# Reading a nanobody interface against a FecR domain protein

The target is a FecR protein domain-containing protein from Alphaproteobacteria.

Target sequence: MGGVQQVLKAAALAVALAWSAAVGPAQADDRLIGTVKTAEGEVALVRGNATLAAAVGDDVQLHDRLRTGSDGSVGVTLNDGTLISLGPNSLFEFSEFEYAPQRGAFGFLGTIDGGTMLYSSGKVGKLAPDRTRIKTPISVIAVRGTRFAVGLPAAAGN

Starting nanobody, numbered sequentially rather than by an antibody scheme: QLQLVESGGGLVQAGGSMRLSCAASRNVVNYEMGWHRQAPGKQRELVAKILVGLISYADSVKGRFTISRDNTKNTVYLQMNSLKVEDTAVYYCAALRGIKGNTYWGQGTQVTVSS

The predicted pose of the binder on its target:
């Protein structure tokens, strides 16, 4: 009777060790900069030549663009806690993002070509405000404070 | 959960026109919608897709086919003009959302172009 119970305990330990030993170089692709937190209406995530309907939980990578339709809105949380929200008829690109506290490297550049956005600061904006910028069709704006809003005409190509 | 039903297929003479419809069982405003086709003995290929007014066509159908959607009716259309025998295939409606999302497929509608 004891041998069966000891075999079952050994099997349970083997299963636990098997899945815990899968810690490999999962960080080889660090292009992930954030995650889609909200997505309502028509929202496209454009990555290189690919276009995808955005969904909550989708990964966001550097140089991704977000396009919202007339009924669309999207919110993204970046890895440093920065929040980016887009209203209807917007086109936005994550042009630069660096959050490497171990190297002291911080930066953010968002490019908005049209529509509306709200920025809420994360650690990059708090630790390196002079490297936190929004680019519009006519200017590059240094972001000051904890929240910043941009309103532009609807994005071209609608 | 999401069901797509194609209609409008059939037999048409080369040079003719045909309009396909895809009715969705619920709101699809936040989906990328598309048409694919599969000819006998060939792999299924993208024909057209639409999302937020961003439209893409296969090279073989550009200038002849037009995709559109009516979100008030949960319906996607494919207008096919100047049809060729090479357009003969089963045409499938597709809906996709999210990087890891599965594609929803309709049952398909046969389009046959006779010379």
């Amino acid at each position: 009777m004891g041998g069966v119970q000891q075999v079952l305990k050994a099997a349970a330990l083997a299963v636990a060790l098997a899945w815990s030993a899968a810690v490999g170089p999962a960080q080889a692709d660090d292009r992930l900069i954030g995650t889609v937190k909200t997505a309502e209406g028509e929202v496209a995530l454009v990555r290189g030549n690919a276009t995808l309907a955005a969904a909550v939980g989708d990964d966001v990578q550097l140089h991704d663009r977000l396009r919202t339709g007339s009924d669309g809105s999207v919110g993204v949380t970046l890895n440093d806690g920065t929040l980016i929200s887009l209203g209807p008829n917007s086109l936005f690109e994550f042009s630069e993002f660096e959050y490497a506290p171990q190297r002291g490297a911080f930066g953010f550049l968002g490019t908005i070509d049209g529509g509306t956005m709200l920025y809420s600061s994360g650690k990059v904006g708090k630790l390196a405000p002079d490297r936190t910028r929004i680019k519009t069709p006519i200017s590059v704006i240094a972001v000051r404070g904890t929240r910043f809003a941009v309103g532009l005409p609807a994005a071209a190509g609608n | 959960q999401l069901q797509l039903v194609e209609s409008g297929g059939g037999l048409v003479q080369a040079g003719g026109s045909m309009r396909l419809s895809c009715a969705a069982s619920r709101n699809v405003v936040n989906y990328e919608m598309g048409w694919h086709r599969q000819a006998p003995g060939k792999q299924r290929e993208l024909v057209a897709k639409i999302l937020v007014g961003l439209i893409s066509y296969a090279d073989s159908v550009k200038g002849r086919f037009t995709i559109s959607r009516d979100n008030t009716k949960n319906t996607v259309y494919l207008q096919m003009n100047s049809l060729k025998v090479e357009d003969t295939a089963v045409y499938y409606c597709a809906a996709l959302r999210g990087i890891k999302g599965n594609t929803y497929w309709g049952q398909g509608t046969q389009v046959t172009v006779s010379s």

Every structure here is predicted, and every binding outcome is inferred from those structures, with nothing measured.

## CDR2 and the strands around target A44

The first design carries the binder mutation L51S, which is expected to hurt badly. Leucine 51, in CDR2, rests against target A44, L52 and A53, whereas with serine no reliable binding pose emerges. A small polar group probably cannot cover this nonpolar patch. The starting sequence remains the current lead.

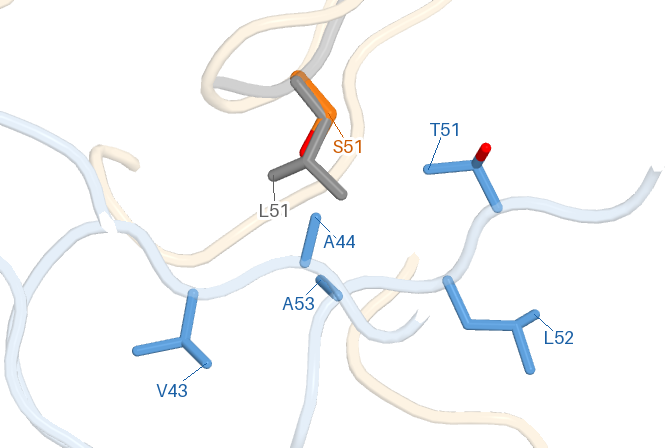
L51S laid onto the earlier pose near target A44, L52 and A53, with the old side chain gray, the new one orange and target residues blue. Only one of the repeated predictions is pictured each time, with dashes for its possible hydrogen bonds; the description keeps to bonds found in a majority of the models.

L51F is also expected to hurt severely, and again the binder cannot be placed with confidence. Phenylalanine is hydrophobic but larger and flatter than leucine, so the two results suggest that shape matters here as well as greasiness.

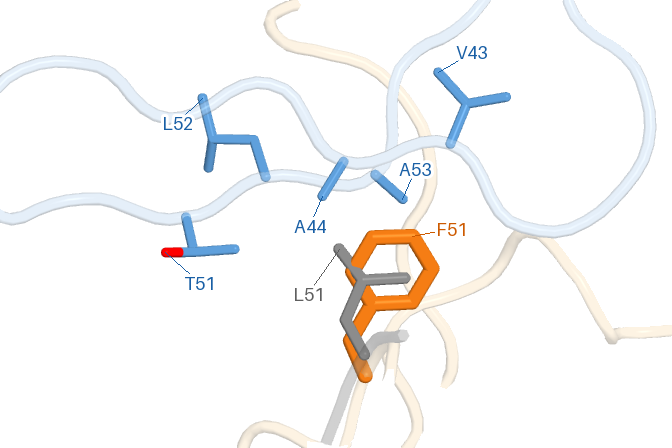
L51F beside target A44, L52 and A53.

## CDR1 and the target helix

E32L, in CDR1, is expected to help. The glutamate only grazes target T51 and A53, while the leucine lies against W19 on a target helix. Binder H36, L46 and K49 also gain contact with that tryptophan, although binder L51 leaves target L52. Removing a charge plausibly makes this face a better home for an indole ring. This design becomes the current lead.

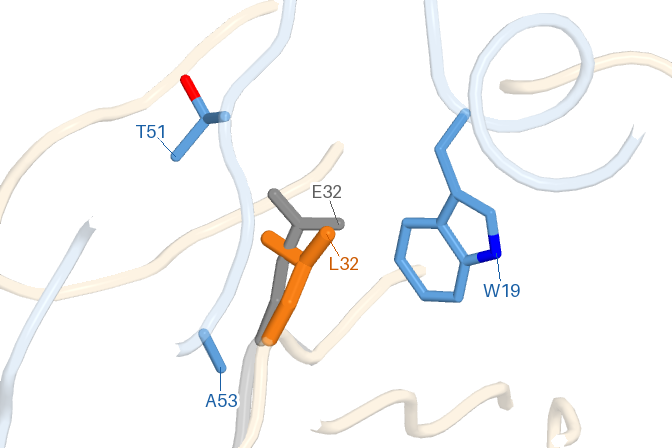
E32L with target W19, T51 and A53, the old binder laid onto the new pose.

L32E/I99L restores the glutamate and alters CDR3, and the pair is expected to hurt. Binder positions 32, 36, 46 and 49 all lose target W19. Leucine 99 keeps the isoleucine's contacts with target L52 and D58 and adds D59. The reversal is the likelier cause, since position 32 has already been tested alone. Neither mutation is kept.

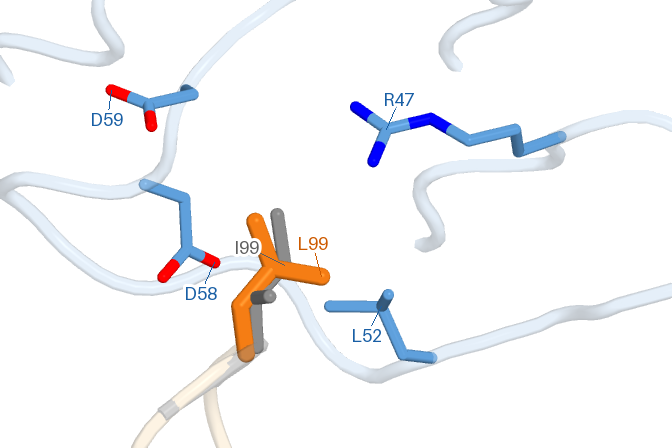
The I99L mutation of this pair, near target L52, D58 and D59.

## CDR2 and CDR3 along the target strands

V52A is expected to help, and it joins the current lead. The valine touches target E42, V43, A44, R67 and T68. Alanine has a narrower footprint, on E42 and R67, but forms backbone hydrogen bonds with both. Binder L51 also gains target E42 and V43, while binder V29 loses E42. A smaller side chain may let CDR2 settle closer to the strands.

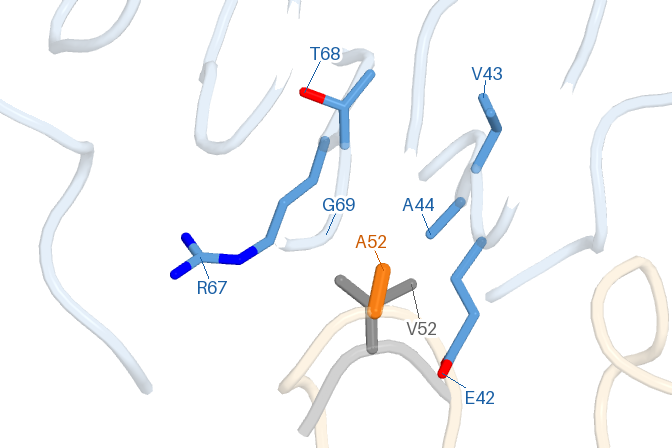
V52A among target E42, V43, A44, R67 and T68.

On its own, I99L is expected to make little difference. Both isomers touch target L52 and D58; leucine adds D59 but lacks the backbone hydrogen bond to D58. The site seems to accept either aliphatic shape, and the lead keeps isoleucine.

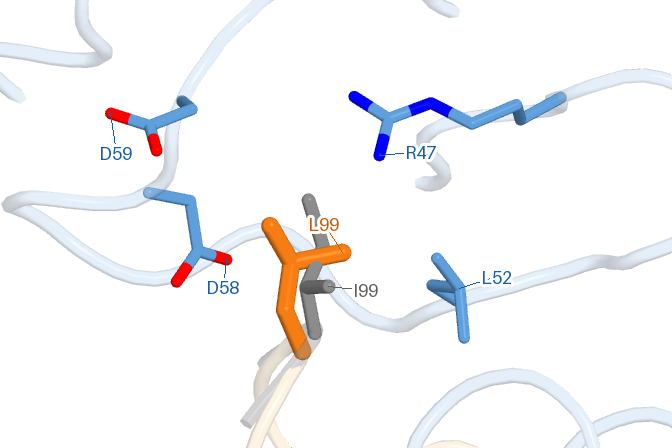
I99L beside target R47, L52, D58 and D59.

With I55V, predicted binding is essentially unchanged, and so is the lead. Either residue makes a backbone hydrogen bond to target N158, an interaction unlikely to depend on one side-chain carbon.

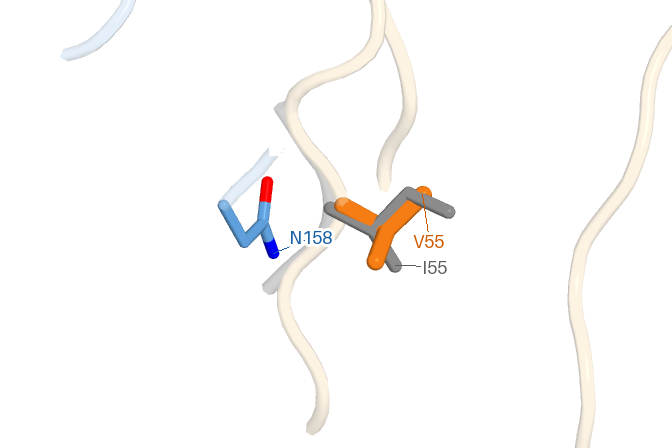
I55V next to target N158.

R97I, in CDR3, is expected to help. In the starting design the arginine hydrogen-bonds to the backbone of target A39 and A54, but in the current lead it merely brushes target A53 and A55. Isoleucine sits against both alanines, whose methyl groups probably suit a compact hydrophobic partner better than a long charged one. The mutation is carried forward.

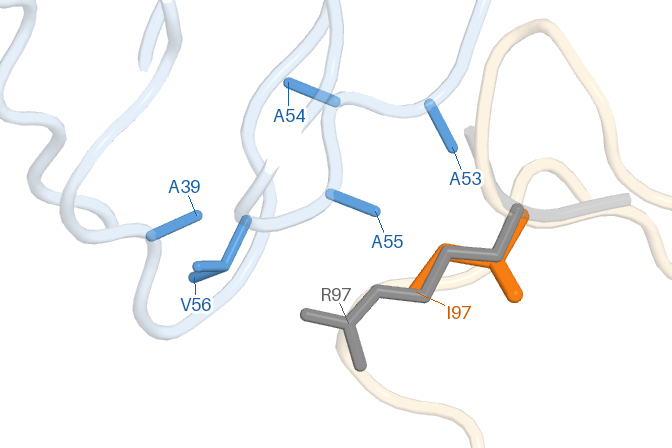
R97I with target A39, A53, A54 and A55.

I99W is expected to hurt greatly and is dropped. Tryptophan keeps target L52 and D58 and reaches L45 and R47, but loses the backbone hydrogen bond to D58. Leucine loses that bond without a penalty in the earlier design, so the bulk of the ring is a likelier explanation. A wider footprint need not mean a better fit.

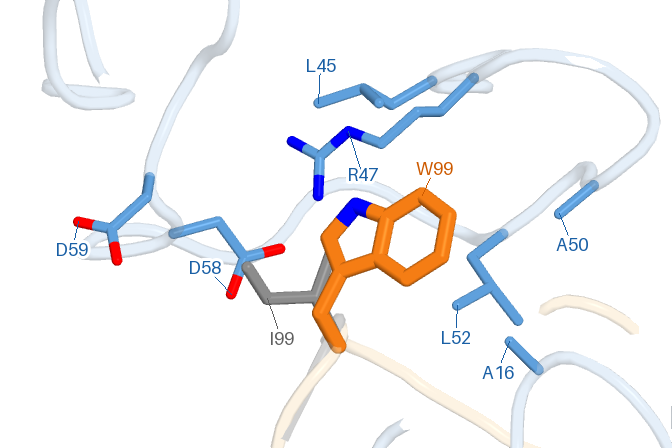
I99W among target L45, R47, L52 and D58.

Back in CDR2, G53L is expected to hurt badly. The glycine scarcely meets target N158, and leucine adds only a glancing contact with target E42. Farther away, binder L46 loses target S20 and A21, and binder L96 loses target V15. Glycine may permit a loop shape that keeps the rest of the binder seated, and it stays.

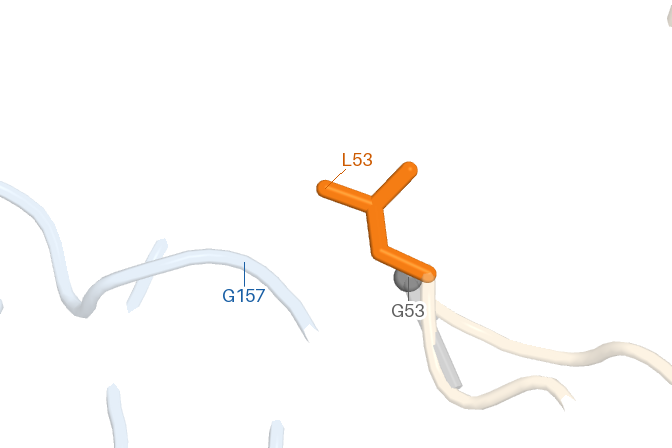
G53L near target G157.

A52R/I97L is expected to hurt severely and is discarded. In the lead, binder A52 meets target E42 and R67, and binder I97 covers target A53 and A55; the variant has no dependable pose. Arginine could crowd a site where alanine outperforms valine, but the two mutations cannot be judged separately.

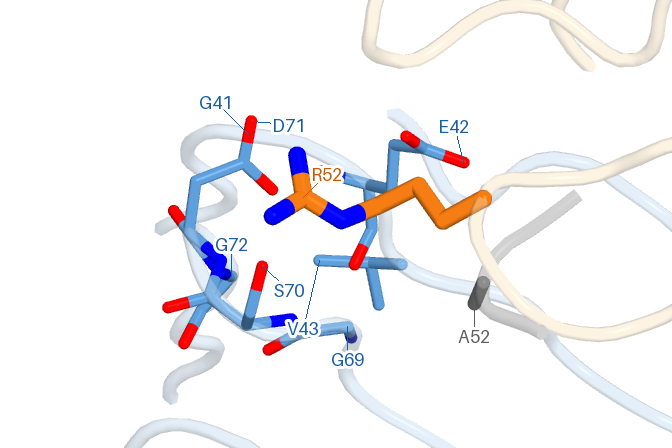
A52R laid onto the earlier pose, near target G41, E42, V43 and G69.

G53Y is expected to hurt. Unlike glycine, tyrosine lies against target R67, G69 and G157 and hydrogen-bonds to N89 and the S70 backbone. Yet binder L46 again loses target S20 and A21. The new contacts may repay part of the cost of replacing glycine, which would explain a milder setback than with leucine. The lead keeps G53.

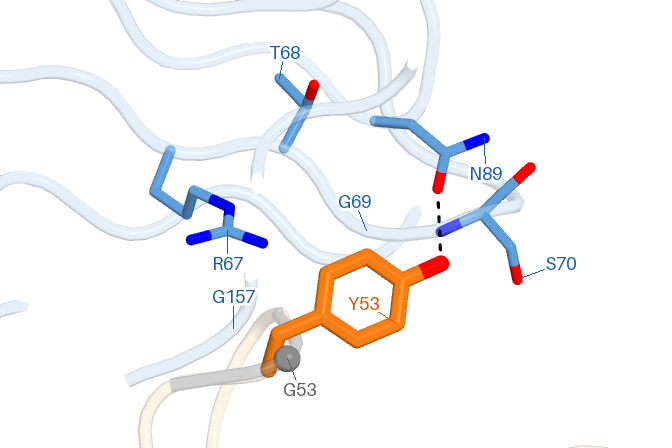
G53Y with target R67, G69, S70, N89 and G157.

I99L returns, now alongside I97, and is expected to be about neutral. This time leucine preserves the backbone hydrogen bond to target D58 while touching L52, D58 and D59. The added D59 contact brings no evident benefit, so isoleucine remains.

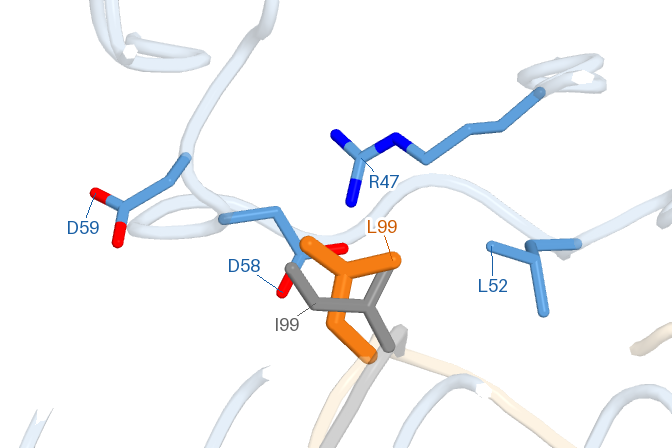
I99L with target L52, D58 and D59.

L96V/G98D is expected to hurt a great deal. In the lead, binder L96 rests on target V15 and W19, and binder G98 forms a main-chain hydrogen bond with the backbone of target A53. The variant yields no trustworthy pose and is set aside. Valine might fall short of the helix, or aspartate might strain the loop or repel target D58; this design cannot say which.

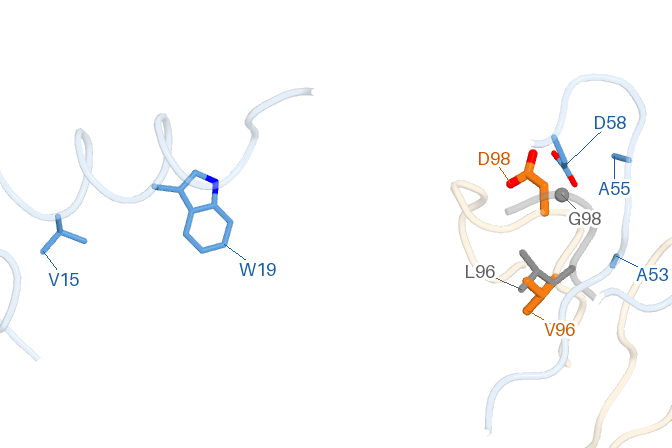
L96V/G98D near target V15, W19, A53 and D58.

## CDR1 and its neighboring contacts

V29A/N30R is expected to help and becomes the current lead. Binder position 29 touches target G41 as either valine or alanine. Asparagine 30 only skims target G41 and A53, whereas arginine extends along A39, E40 and G41. Its positive charge may suit the acidic E40, though no salt bridge is modelled. The contacts point toward the arginine, but the gain belongs to the pair.

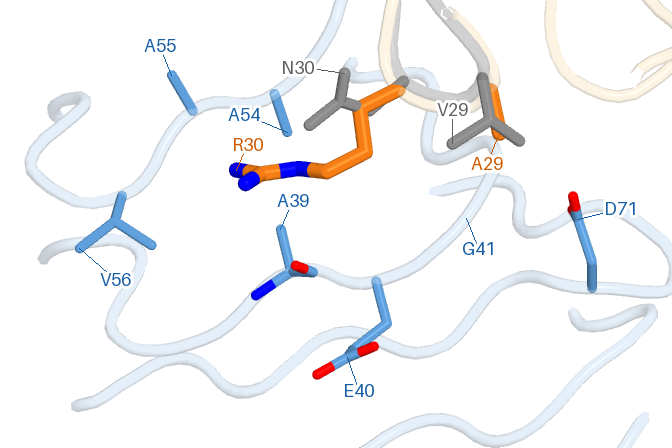
V29A/N30R beside target A39, E40 and G41.

L32F is expected to hurt. Phenylalanine retains target W19 and adds T51 and L52, but binder L46 loses target S20 and binder I97 loses target A53. The larger ring may nudge neighboring contacts apart, and leucine is retained.

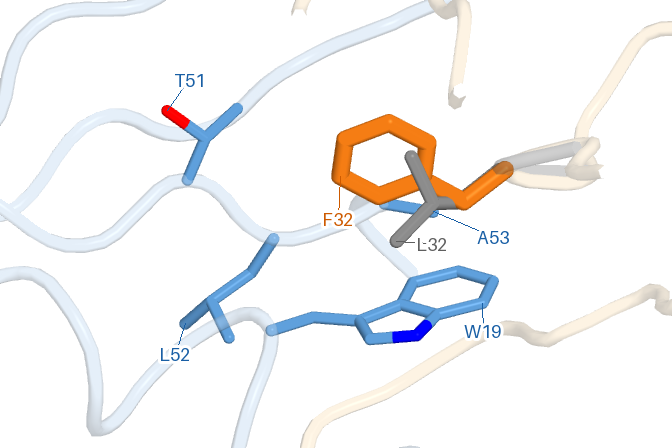
L32F among target W19, T51, L52 and A53.

Y31F/I99W is expected to hurt badly, and neither mutation is kept. Either ring at binder position 31 hardly reaches target A53. Tryptophan 99 spreads over target R47, L52, D58 and D59 without the isoleucine's backbone hydrogen bond. The pose shifts: binder L46 leaves target W19 and S20, and binder K49 loses its hydrogen bond to the W19 backbone. I99W is the main suspect, given its earlier result alone.

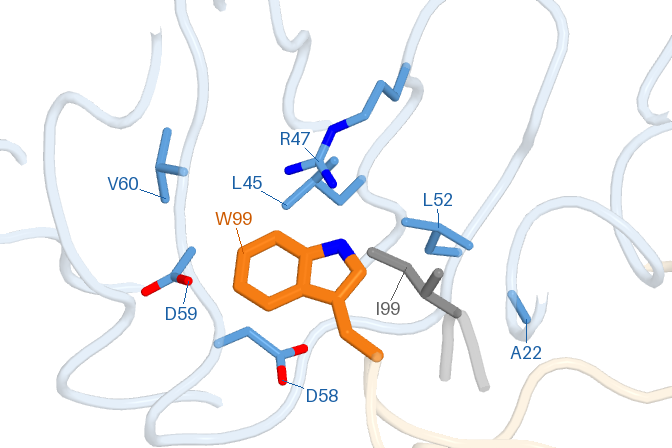
The I99W mutation of this pair, near target R47, L52, D58 and D59.

R30W/Y31I is expected to hurt severely, leaving the lead unchanged. It replaces both the arginine lying along target A39, E40 and G41 and a tyrosine with little direct contact. No convincing pose results, so contacts cannot show which mutation is responsible.

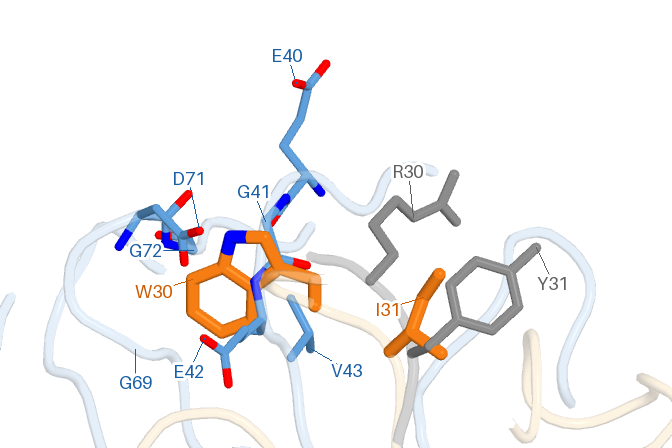
R30W/Y31I laid onto the earlier pose, near target E40, G41, E42 and D71.

## The interface as a whole

The best design overall carries V29A/N30R/E32L/V52A/R97I. It is predicted to bind far better than the start, with a confidently modelled interface.

Final sequence: QLQLVESGGGLVQAGGSMRLSCAASRNVARYLMGWHRQAPGKQRELVAKILAGLISYADSVKGRFTISRDNTKNTVYLQMNSLKVEDTAVYYCAALIGIKGNTYWGQGTQVTVSS

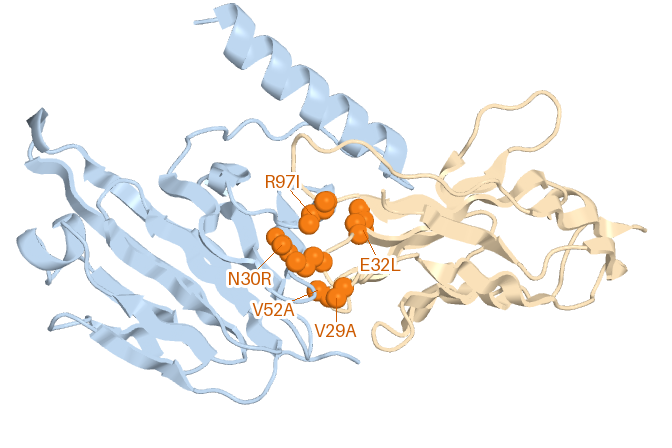
The final complex, with the target pale blue, the binder pale orange and side chains that differ from the start as orange spheres.

On the target helix, the predictions favor enclosing W19. Binder L32 does better there than glutamate or phenylalanine, and it works alongside binder H36, L46, K49, A94, L96 and T103.

Along the target strands, they favor compact side chains and backbone hydrogen bonds. In CDR2 that means leucine at 51, alanine at 52 and glycine at 53. In CDR3 it means isoleucine at 97 over target A53 and A55, the backbone pairing of binder G98, and isoleucine or leucine at 99 beside target D58. Near the target's acidic E40 and E42, the favored design places R30, introduced together with A29. Binder framework residues R69 and N71, never varied, add a salt bridge and a hydrogen bond to target E42.

The predictions argue against aromatic rings at binder positions 32, 51 and 99, serine at 51, glutamate at 32 and large side chains at 53. They also disfavor the pairs A52R/I97L, L96V/G98D and R30W/Y31I. Overall, they favor modest side chains that let the nanobody meet the helix and the strands at once.